Designing a nanobody against an exposed strand of KaiB

An exposed β-strand offers backbone hydrogen bonds, but a partner must also accommodate the side chains around it. On KaiB, a circadian clock protein from Longimicrobium, that meant fitting one surface to glutamates, aliphatic side chains and the arginines of neighbouring helices. All structures and changes in binding described here were computed from predicted interfaces, not measured.

Target sequence: MHDSSGAAAPLRLRLYISGNAPNSLSAIRNLRVIAGEHLSGPYEIEVVDVVTDGVRAVHDRILVTPTLLLVDHPHVRVLGNLSDTARVLATILPHDQPHARS

Starting nanobody: EVQLLESGGGEVQPGGSLRLSCAASGFTVSSSSMSWYRQAPGKQREWVSTIIGSGITEYAESVKGRFTISRDNAKNTLYLQMSSLRAEDTAVYYCARARNPNIIIPWGGAYDVWGQGTLVTVKP

Backbone model:
């Protein structure tokens, strides 16, 4: 039934972090809470550590960490530890698809 | 050949503890995104916990503080330590590998390998 090439995809959130830096840990926690409390459609969270995967960070032109980006709209980004819930929501909520099939 | 084999399920009294194991072959657990799911009778399969290659873990709110995901790299095995078990934890528990090794909060289509499951029954 599921065909990843033709099926409705989740909102794909990618968070670039740097090891166990305090802002990186806060960003993970904040993103999980914001997404879980506010998104109605299917989503996933990918965490990429630039210390261990610098090639992906270069490919996505990551200059600072933490950085949240939307995989399907990679110019849509939020920098920092994601503590400003309203700003994060303004960025990600327009891409929430609450009636998309999962 | 990639396989996941769960074990450690059984009957337990409320408040009890159980440790589930998920032995992997054909790939390395420590470099993968590995998850536990569970399916209670009459319910949809629900996410329980994930550990990714870097060691970061996340838990469903319903099990946080009671369940611990871990792995043993030498044995290539994923674990779920369950404590303070309740009747609502009764389910078949599955381990799974995500296609993307960095997925910490999965969606249902993220997985390419599933185990066959192990039954946990918490007696009323």
């Amino acid at each position: 039934m599921h065909d990843s090439s033709g099926a409705a995809a989740p909102l794909r959130l990618r968070l670039y972090i740097s090891g166990n830096a305090p802002n990186s840990l806060s960003a993970i926690r904040n993103l999980r809470v914001i997404a879980g409390e506010h998104l109605s459609g299917p989503y996933e969270i990918e965490v990429v550590d630039v210390v261990t995967d610098g090639v992906r960070a270069v490919h996505d032109r990551i200059l600072v960490t933490p950085t949240l980006l939307l995989v399907d709209h990679p110019h849509v980004r939020v920098l920092g530890n994601l503590s400003d819930t309203a700003r994060v929501l303004a960025t990600i909520l327009p891409h929430d698809q609450p009636h998309a099939r999962s | 050949e990639v396989q996941l084999l769960e074990s450690g399920g059984g009957e337990v009294q409320p408040g009890g503890s159980l440790r589930l194991s998920c032995a992997a072959s054909g790939f390395t657990v420590s470099s993968s995104s590995m998850s536990w799911y569970r399916q209670a009778p009459g319910k949809q399969r629900e996410w329980v916990s994930t550990i990714i290659g870097s060691g970061i873990t996340e838990y469903a709110e319903s099990v946080k503080g009671r369940f611990t995901i871990s792995r043993d790299n030498a044995k290539n095995t994923l674990y779920l330590q369950m404590s303070s078990l309740r009747a609502e934890d009764t389910a078949v528990y599955y381990c799974a590998r995500a296609r993307n090794p960095n997925i910490i909060i999965p969606w249902g289509g993220a997985y390419d390998v599933w185990g066959q499951g192990t039954l946990v029954t918490v007696k009323p």

Numbering is sequential along each chain, without an antibody scheme. Initially, the nanobody's CDR3 paired its backbone with target Ile45 and Val47, while Glu58 in CDR2 formed a salt bridge with target Arg32. Each variant carried replacements in the nanobody and was compared with the baseline, the best design up to that point.

Changing Ile103 to Tyr and Pro106 to Asn, both in CDR3, lowered predicted affinity. The tyrosine added a hydrogen bond to target Glu44, but the nanobody shifted and Ile105 lost its backbone bond to target Ile45. The new bond probably could not repay the disturbed strand pairing.

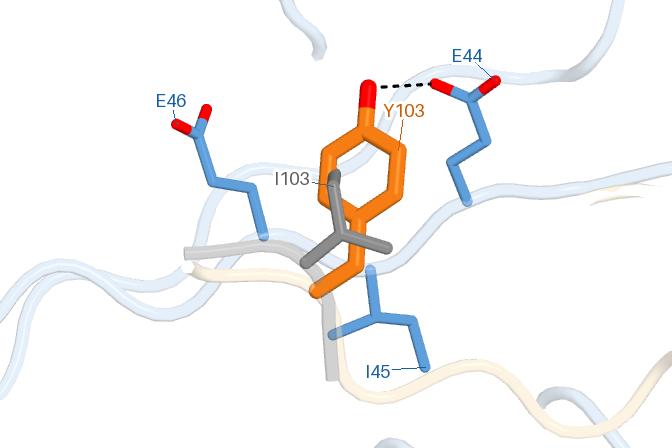
Ile103 to Tyr, with the old side chain gray, the new one orange, and target Glu44, Ile45 and Glu46 blue. In every panel, a dashed line is a polar contact in that particular model; a bond that most other predictions lack is treated as absent in the text.

With Ile105 to Met alone, predicted affinity was lower. Methionine kept the backbone bond to target Ile45 but no longer lay against target Tyr43. A β-branched side chain may hold this extended segment better than a flexible one.

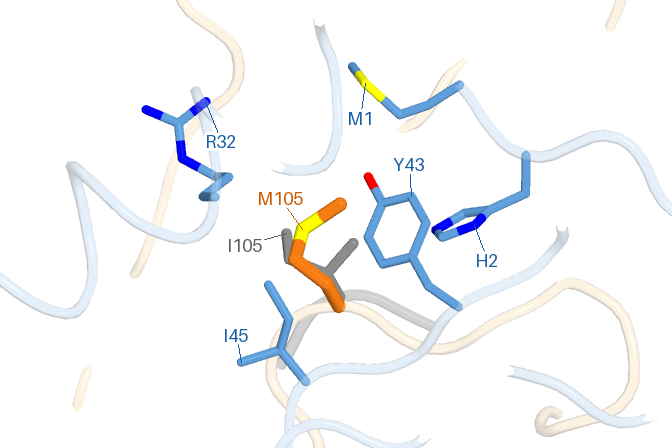
Ile105 to Met beside target Arg32, Tyr43 and Ile45.

Trp107 to Pro, further along CDR3, gave lower predicted affinity. The indole had rested on target Pro10 and Glu44, whereas proline met target Tyr43, and Ile105 lost its backbone bond. Consecutive prolines at 106 and 107 may have constrained the loop awkwardly.

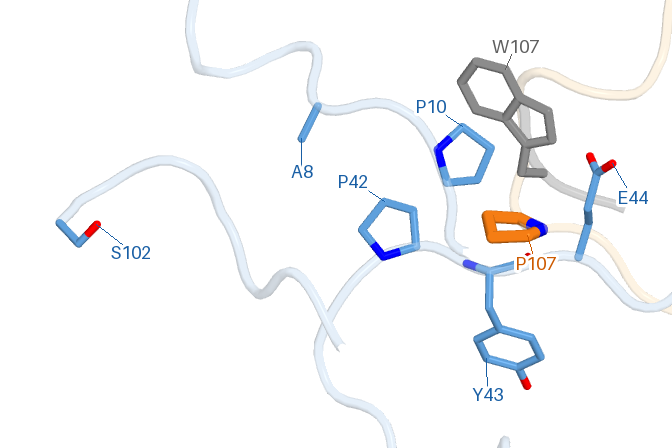
Trp107 to Pro near target Pro10, Tyr43 and Glu44.

For Trp107 to His, predicted affinity was lower. Histidine still touched target Pro10 but exchanged packing on target Glu44 for a hydrogen bond, which may be worth little where water competes for the carboxylate.

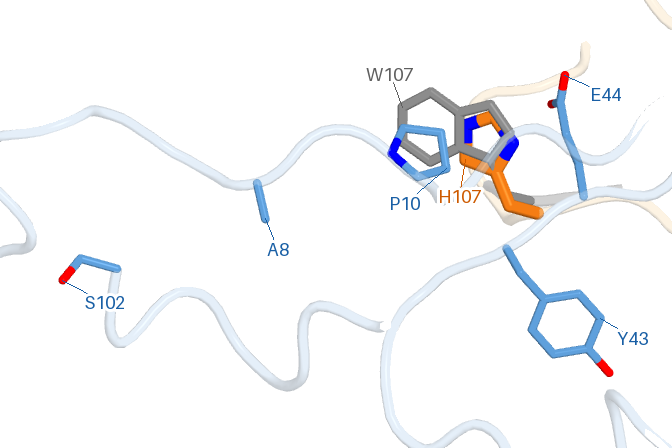
Trp107 to His with target Pro10, Tyr43 and Glu44.

Asn102 to Ser with Ala110 to Ser, both in CDR3, gave higher predicted affinity and became the baseline. Ser102 preserved the backbone bond to target Val47 and added a hydrogen bond to target Arg56, while Ser110 bonded to target Glu44. Small hydroxyls seemed to suit these charged neighbours, though neither replacement was tested alone.

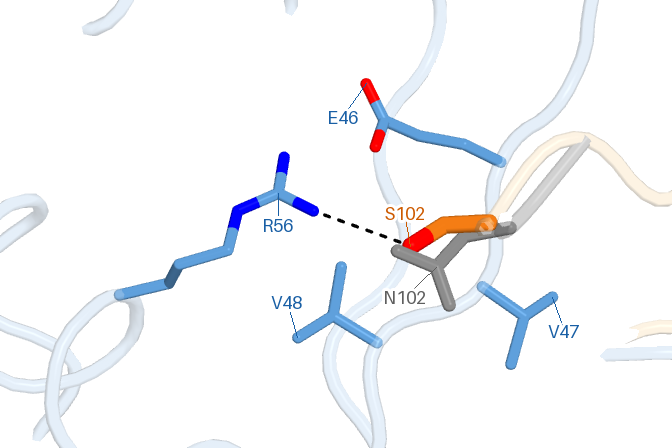
Asn102 to Ser among target Glu46, Val47, Val48 and Arg56.

Predicted affinity was higher with Ile104 to Leu, which was carried forward. In the middle of the paired segment, leucine retained the backbone bond to target Ile45 and contact with target Val47, but gave up packing on Ile45. The nanobody's Trp107 now reached target Pro42. These small differences did not clearly explain the gain.

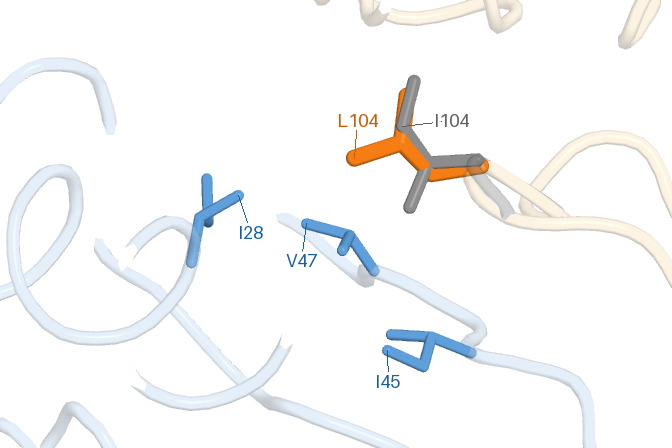
Ile104 to Leu beside target Ile28, Ile45 and Val47.

A variant combining Tyr59 to Arg in CDR2 with Ser102 to Leu and Ile105 to Arg had much lower predicted affinity. Positions 59 and 105 both lost contact with target Arg32, and leucine could not hydrogen bond to target Arg56. Placing positive charges near Arg32 and removing the hydroxyl were both plausible costs.

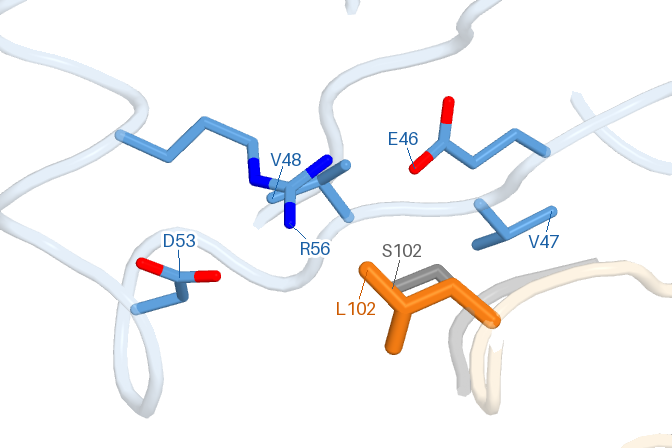
Ser102 to Leu near target Glu46, Val47, Asp53 and Arg56.

Glu58 to Asp together with Ile103 to Phe left predicted affinity far lower. Aspartate kept the salt bridge to target Arg32, and phenylalanine lay on target Glu44 and Glu46 as isoleucine had. The contacts offered no explanation, and the effects of the shorter acid and the bulkier ring could not be separated.

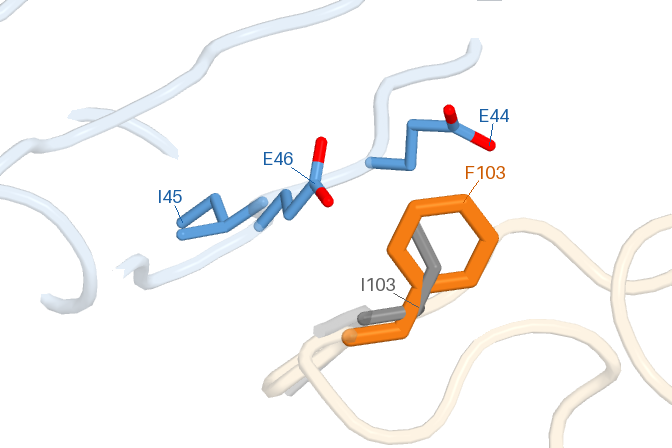
Ile103 to Phe alongside target Glu44, Ile45 and Glu46.

Ile56 to Trp in CDR2, Tyr59 to Gln and Trp107 to Tyr left predicted affinity essentially unchanged, so the baseline stood. Where Ile56 had only grazed the target, tryptophan spread over KaiB's Ile17, Gly19, Asn20, Leu25 and Ile28 and hydrogen bonded to its Asp49. Gln59 kept the backbone bond to target Arg32, and Tyr107 added contact with target Tyr43. The broader footprint brought no net predicted benefit.

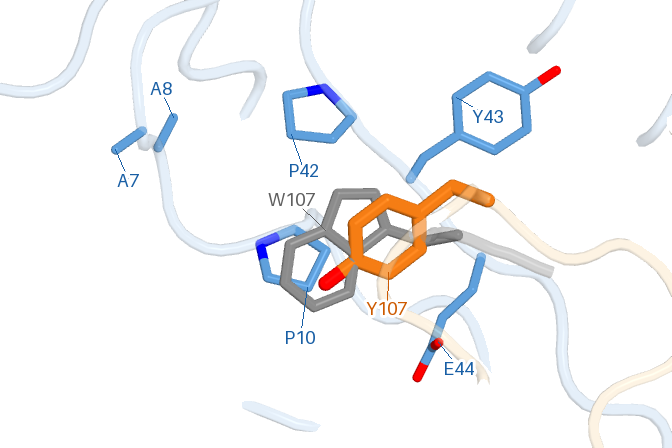
Trp107 to Tyr with target Pro10, Pro42, Tyr43 and Glu44.

Predicted affinity was much lower after Ile56 to Val, Ile105 to Val and Trp107 to Val. Val56 settled against target Ile28, but Val105 no longer reached target Arg32, and Val107 traded target Pro42 for Tyr43. Trimming these side chains together may have buried too little nonpolar surface.

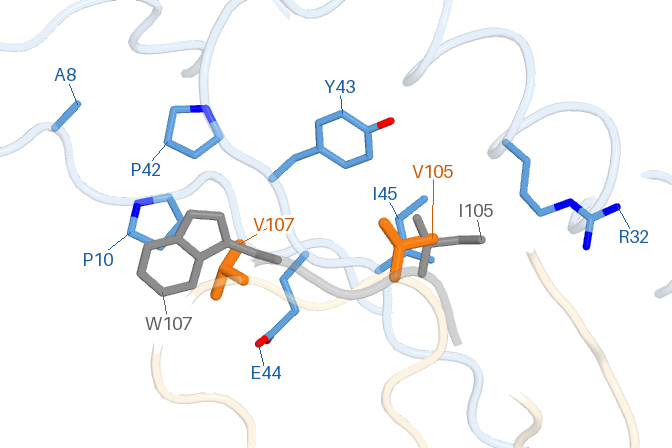
Trp107 to Val and Ile105 to Val near target Pro10, Arg32, Tyr43 and Ile45.

The adjacent replacements Pro106 to Ala, Trp107 to Pro and Gly108 to Leu produced higher predicted affinity, and all entered the baseline. Ala106 rested on target Glu44, Pro107 fitted against target Pro10, Pro42, Tyr43 and Glu44, and Leu108 made no lasting contact. Framework Glu61 gained a salt bridge to target Arg32, although Ser110 lost its hydrogen bond. Unlike the earlier Pro107, this one followed an alanine, which may have given the loop enough freedom to seat the ring.

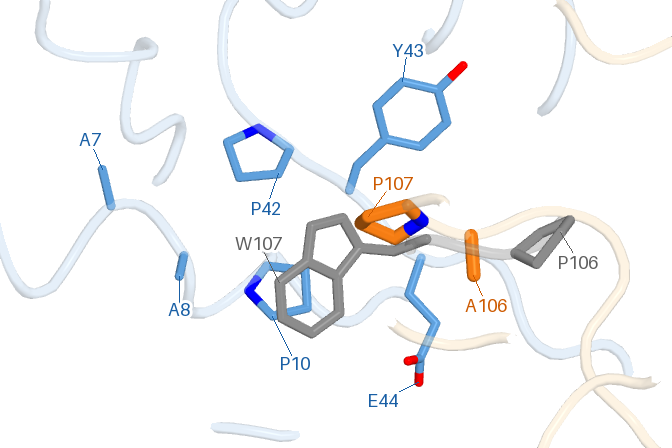
Trp107 to Pro and Pro106 to Ala beside target Pro10, Pro42, Tyr43 and Glu44.

With Asn100 to Lys, Ser102 to Leu and Leu104 to Trp, all in CDR3, predicted affinity was far lower. Lysine exchanged a hydrogen bond to target Glu46 for a salt bridge to target Glu44, but approached the like charge of target Arg12. Leu102 lost serine's bonds to target Glu46 and Arg56. Trp104 extended to target Ile28 and Arg32, possibly crowding that helix, as the nanobody's Glu61 lost its salt bridge.

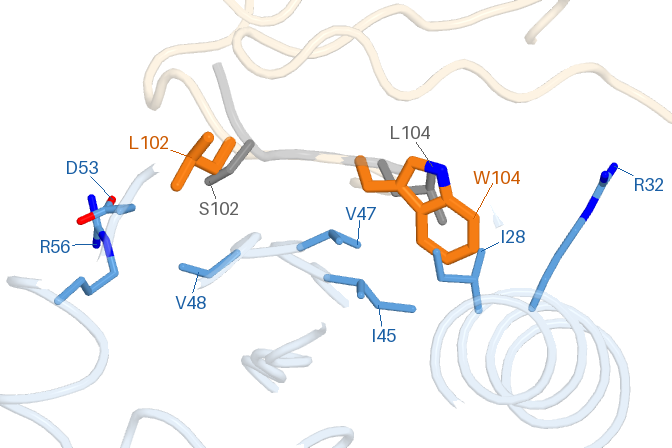
Leu104 to Trp and Ser102 to Leu among target Ile28, Arg32, Val47 and Arg56.

Ser102 to Asp, Ile103 to Val and Ala106 to Val together gave much lower predicted affinity. Aspartate formed a salt bridge with target Arg56 but sat near target Glu46 and Asp53, where repulsion may have offset it. Both valines only brushed target Glu44, on which their predecessors had rested.

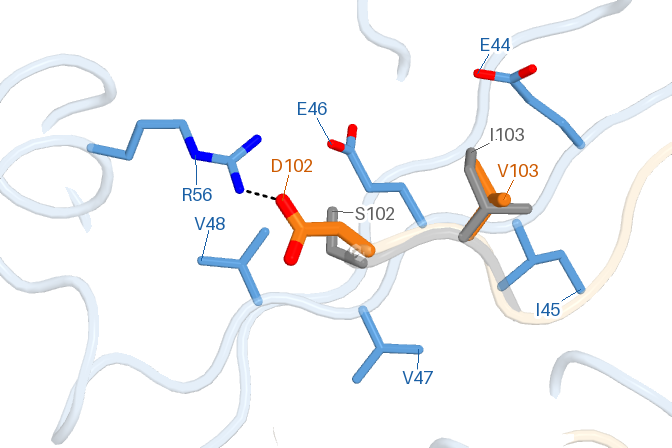
Ser102 to Asp and Ile103 to Val with target Glu44, Glu46 and Arg56.

Combining Tyr59 to Gln, Ser102 to Lys and Ile103 to Lys sharply lowered predicted affinity. Gln59 retained its backbone bond, and the lysines formed salt bridges with target Asp53 and Glu44, respectively. However, Lys102 lost serine's side-chain hydrogen bonds and came close to target Arg56. With both charges surrounding position 102, a charged residue of either sign probably met some repulsion.

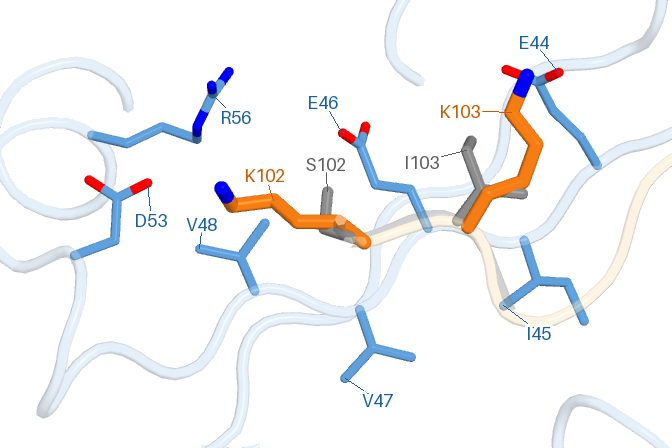
Ser102 to Lys and Ile103 to Lys near target Glu44, Glu46, Asp53 and Arg56.

Ala106 to Pro, a lone return to the starting residue, made predicted affinity much lower. Position 106 left target Glu44, Leu104 stopped packing against target Ile45, and Tyr59 lost its backbone bond to target Arg32. This isolated the value of alanine over proline in this loop and supported the idea that consecutive prolines distorted it.

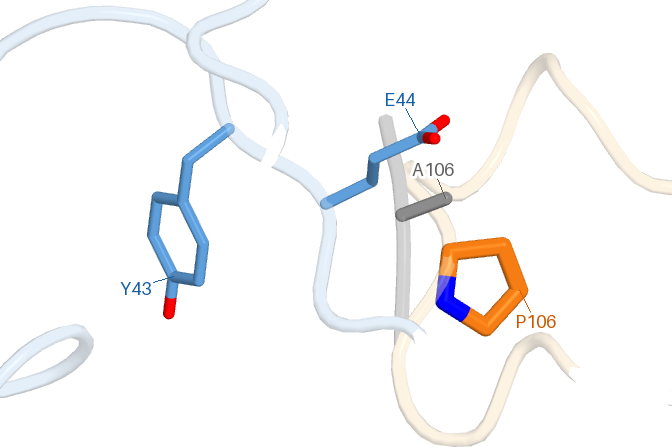
Ala106 to Pro beside target Tyr43 and Glu44.

Predicted affinity was far lower for Tyr59 to Trp, Leu104 to Glu and Ser110 to Val. Trp59 added contact with target Arg29, and Val110 remained peripheral. Glu104 kept the backbone pairing but set a charged side chain against target Ile45 and Val47. Stripping water from that carboxylate was a likely penalty, though the replacement was not isolated.

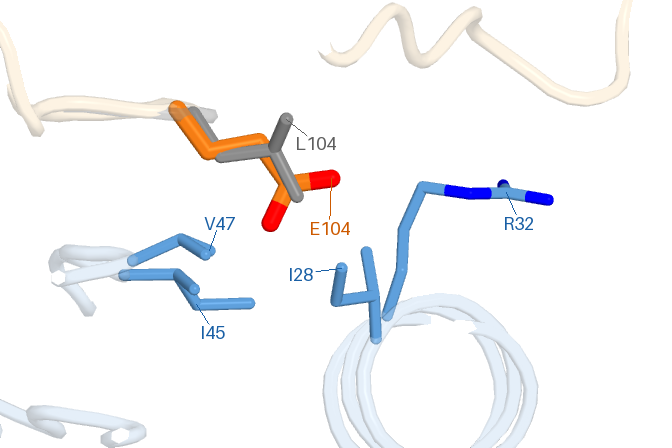
Leu104 to Glu among target Ile28, Arg32, Ile45 and Val47.

The best design overall carried Asn102 to Ser, Ile104 to Leu, Pro106 to Ala, Trp107 to Pro, Gly108 to Leu and Ala110 to Ser. Its predicted affinity was far higher than the starting nanobody's, and its interface was modelled with confidence.

Final nanobody: EVQLLESGGGEVQPGGSLRLSCAASGFTVSSSSMSWYRQAPGKQREWVSTIIGSGITEYAESVKGRFTISRDNAKNTLYLQMSSLRAEDTAVYYCARARNPSILIAPLGSYDVWGQGTLVTVKP

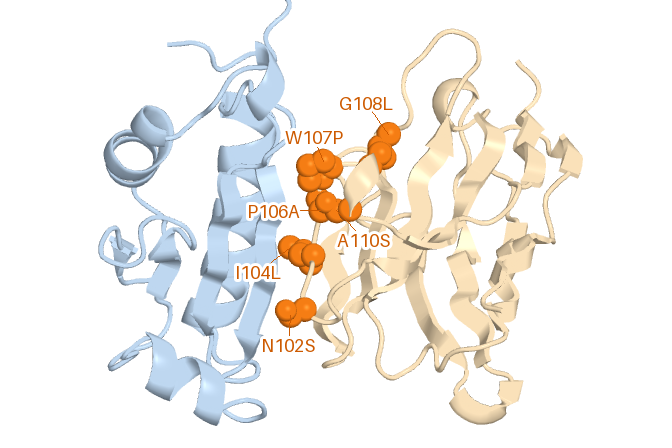
The whole final complex, with KaiB pale blue, the nanobody pale orange and side chains that differ from the start as orange spheres.

The predictions favored a binder whose backbone at 102, 104 and 105 paired with target Val47 and Ile45. They preferred a small, neutral serine at 102 between target Glu46 and Arg56, leucine at 104 over the aliphatic patch, and isoleucines at 103 and 105. Beyond the strand, Ala106 followed by Pro107 suited the surface around target Pro10 and Tyr43, while the binder's acidic Glu58 and Glu61 engaged target Arg32.

They disfavored consecutive prolines at 106 and 107, and methionine at 105. On the less direct evidence of combined replacements, they also argued against charge or bulk at 102, aromatic rings at 103, and an acid or a large ring at 104. Extra salt bridges did not rescue variants that also brought like charges together and gave up serine's hydrogen bonds.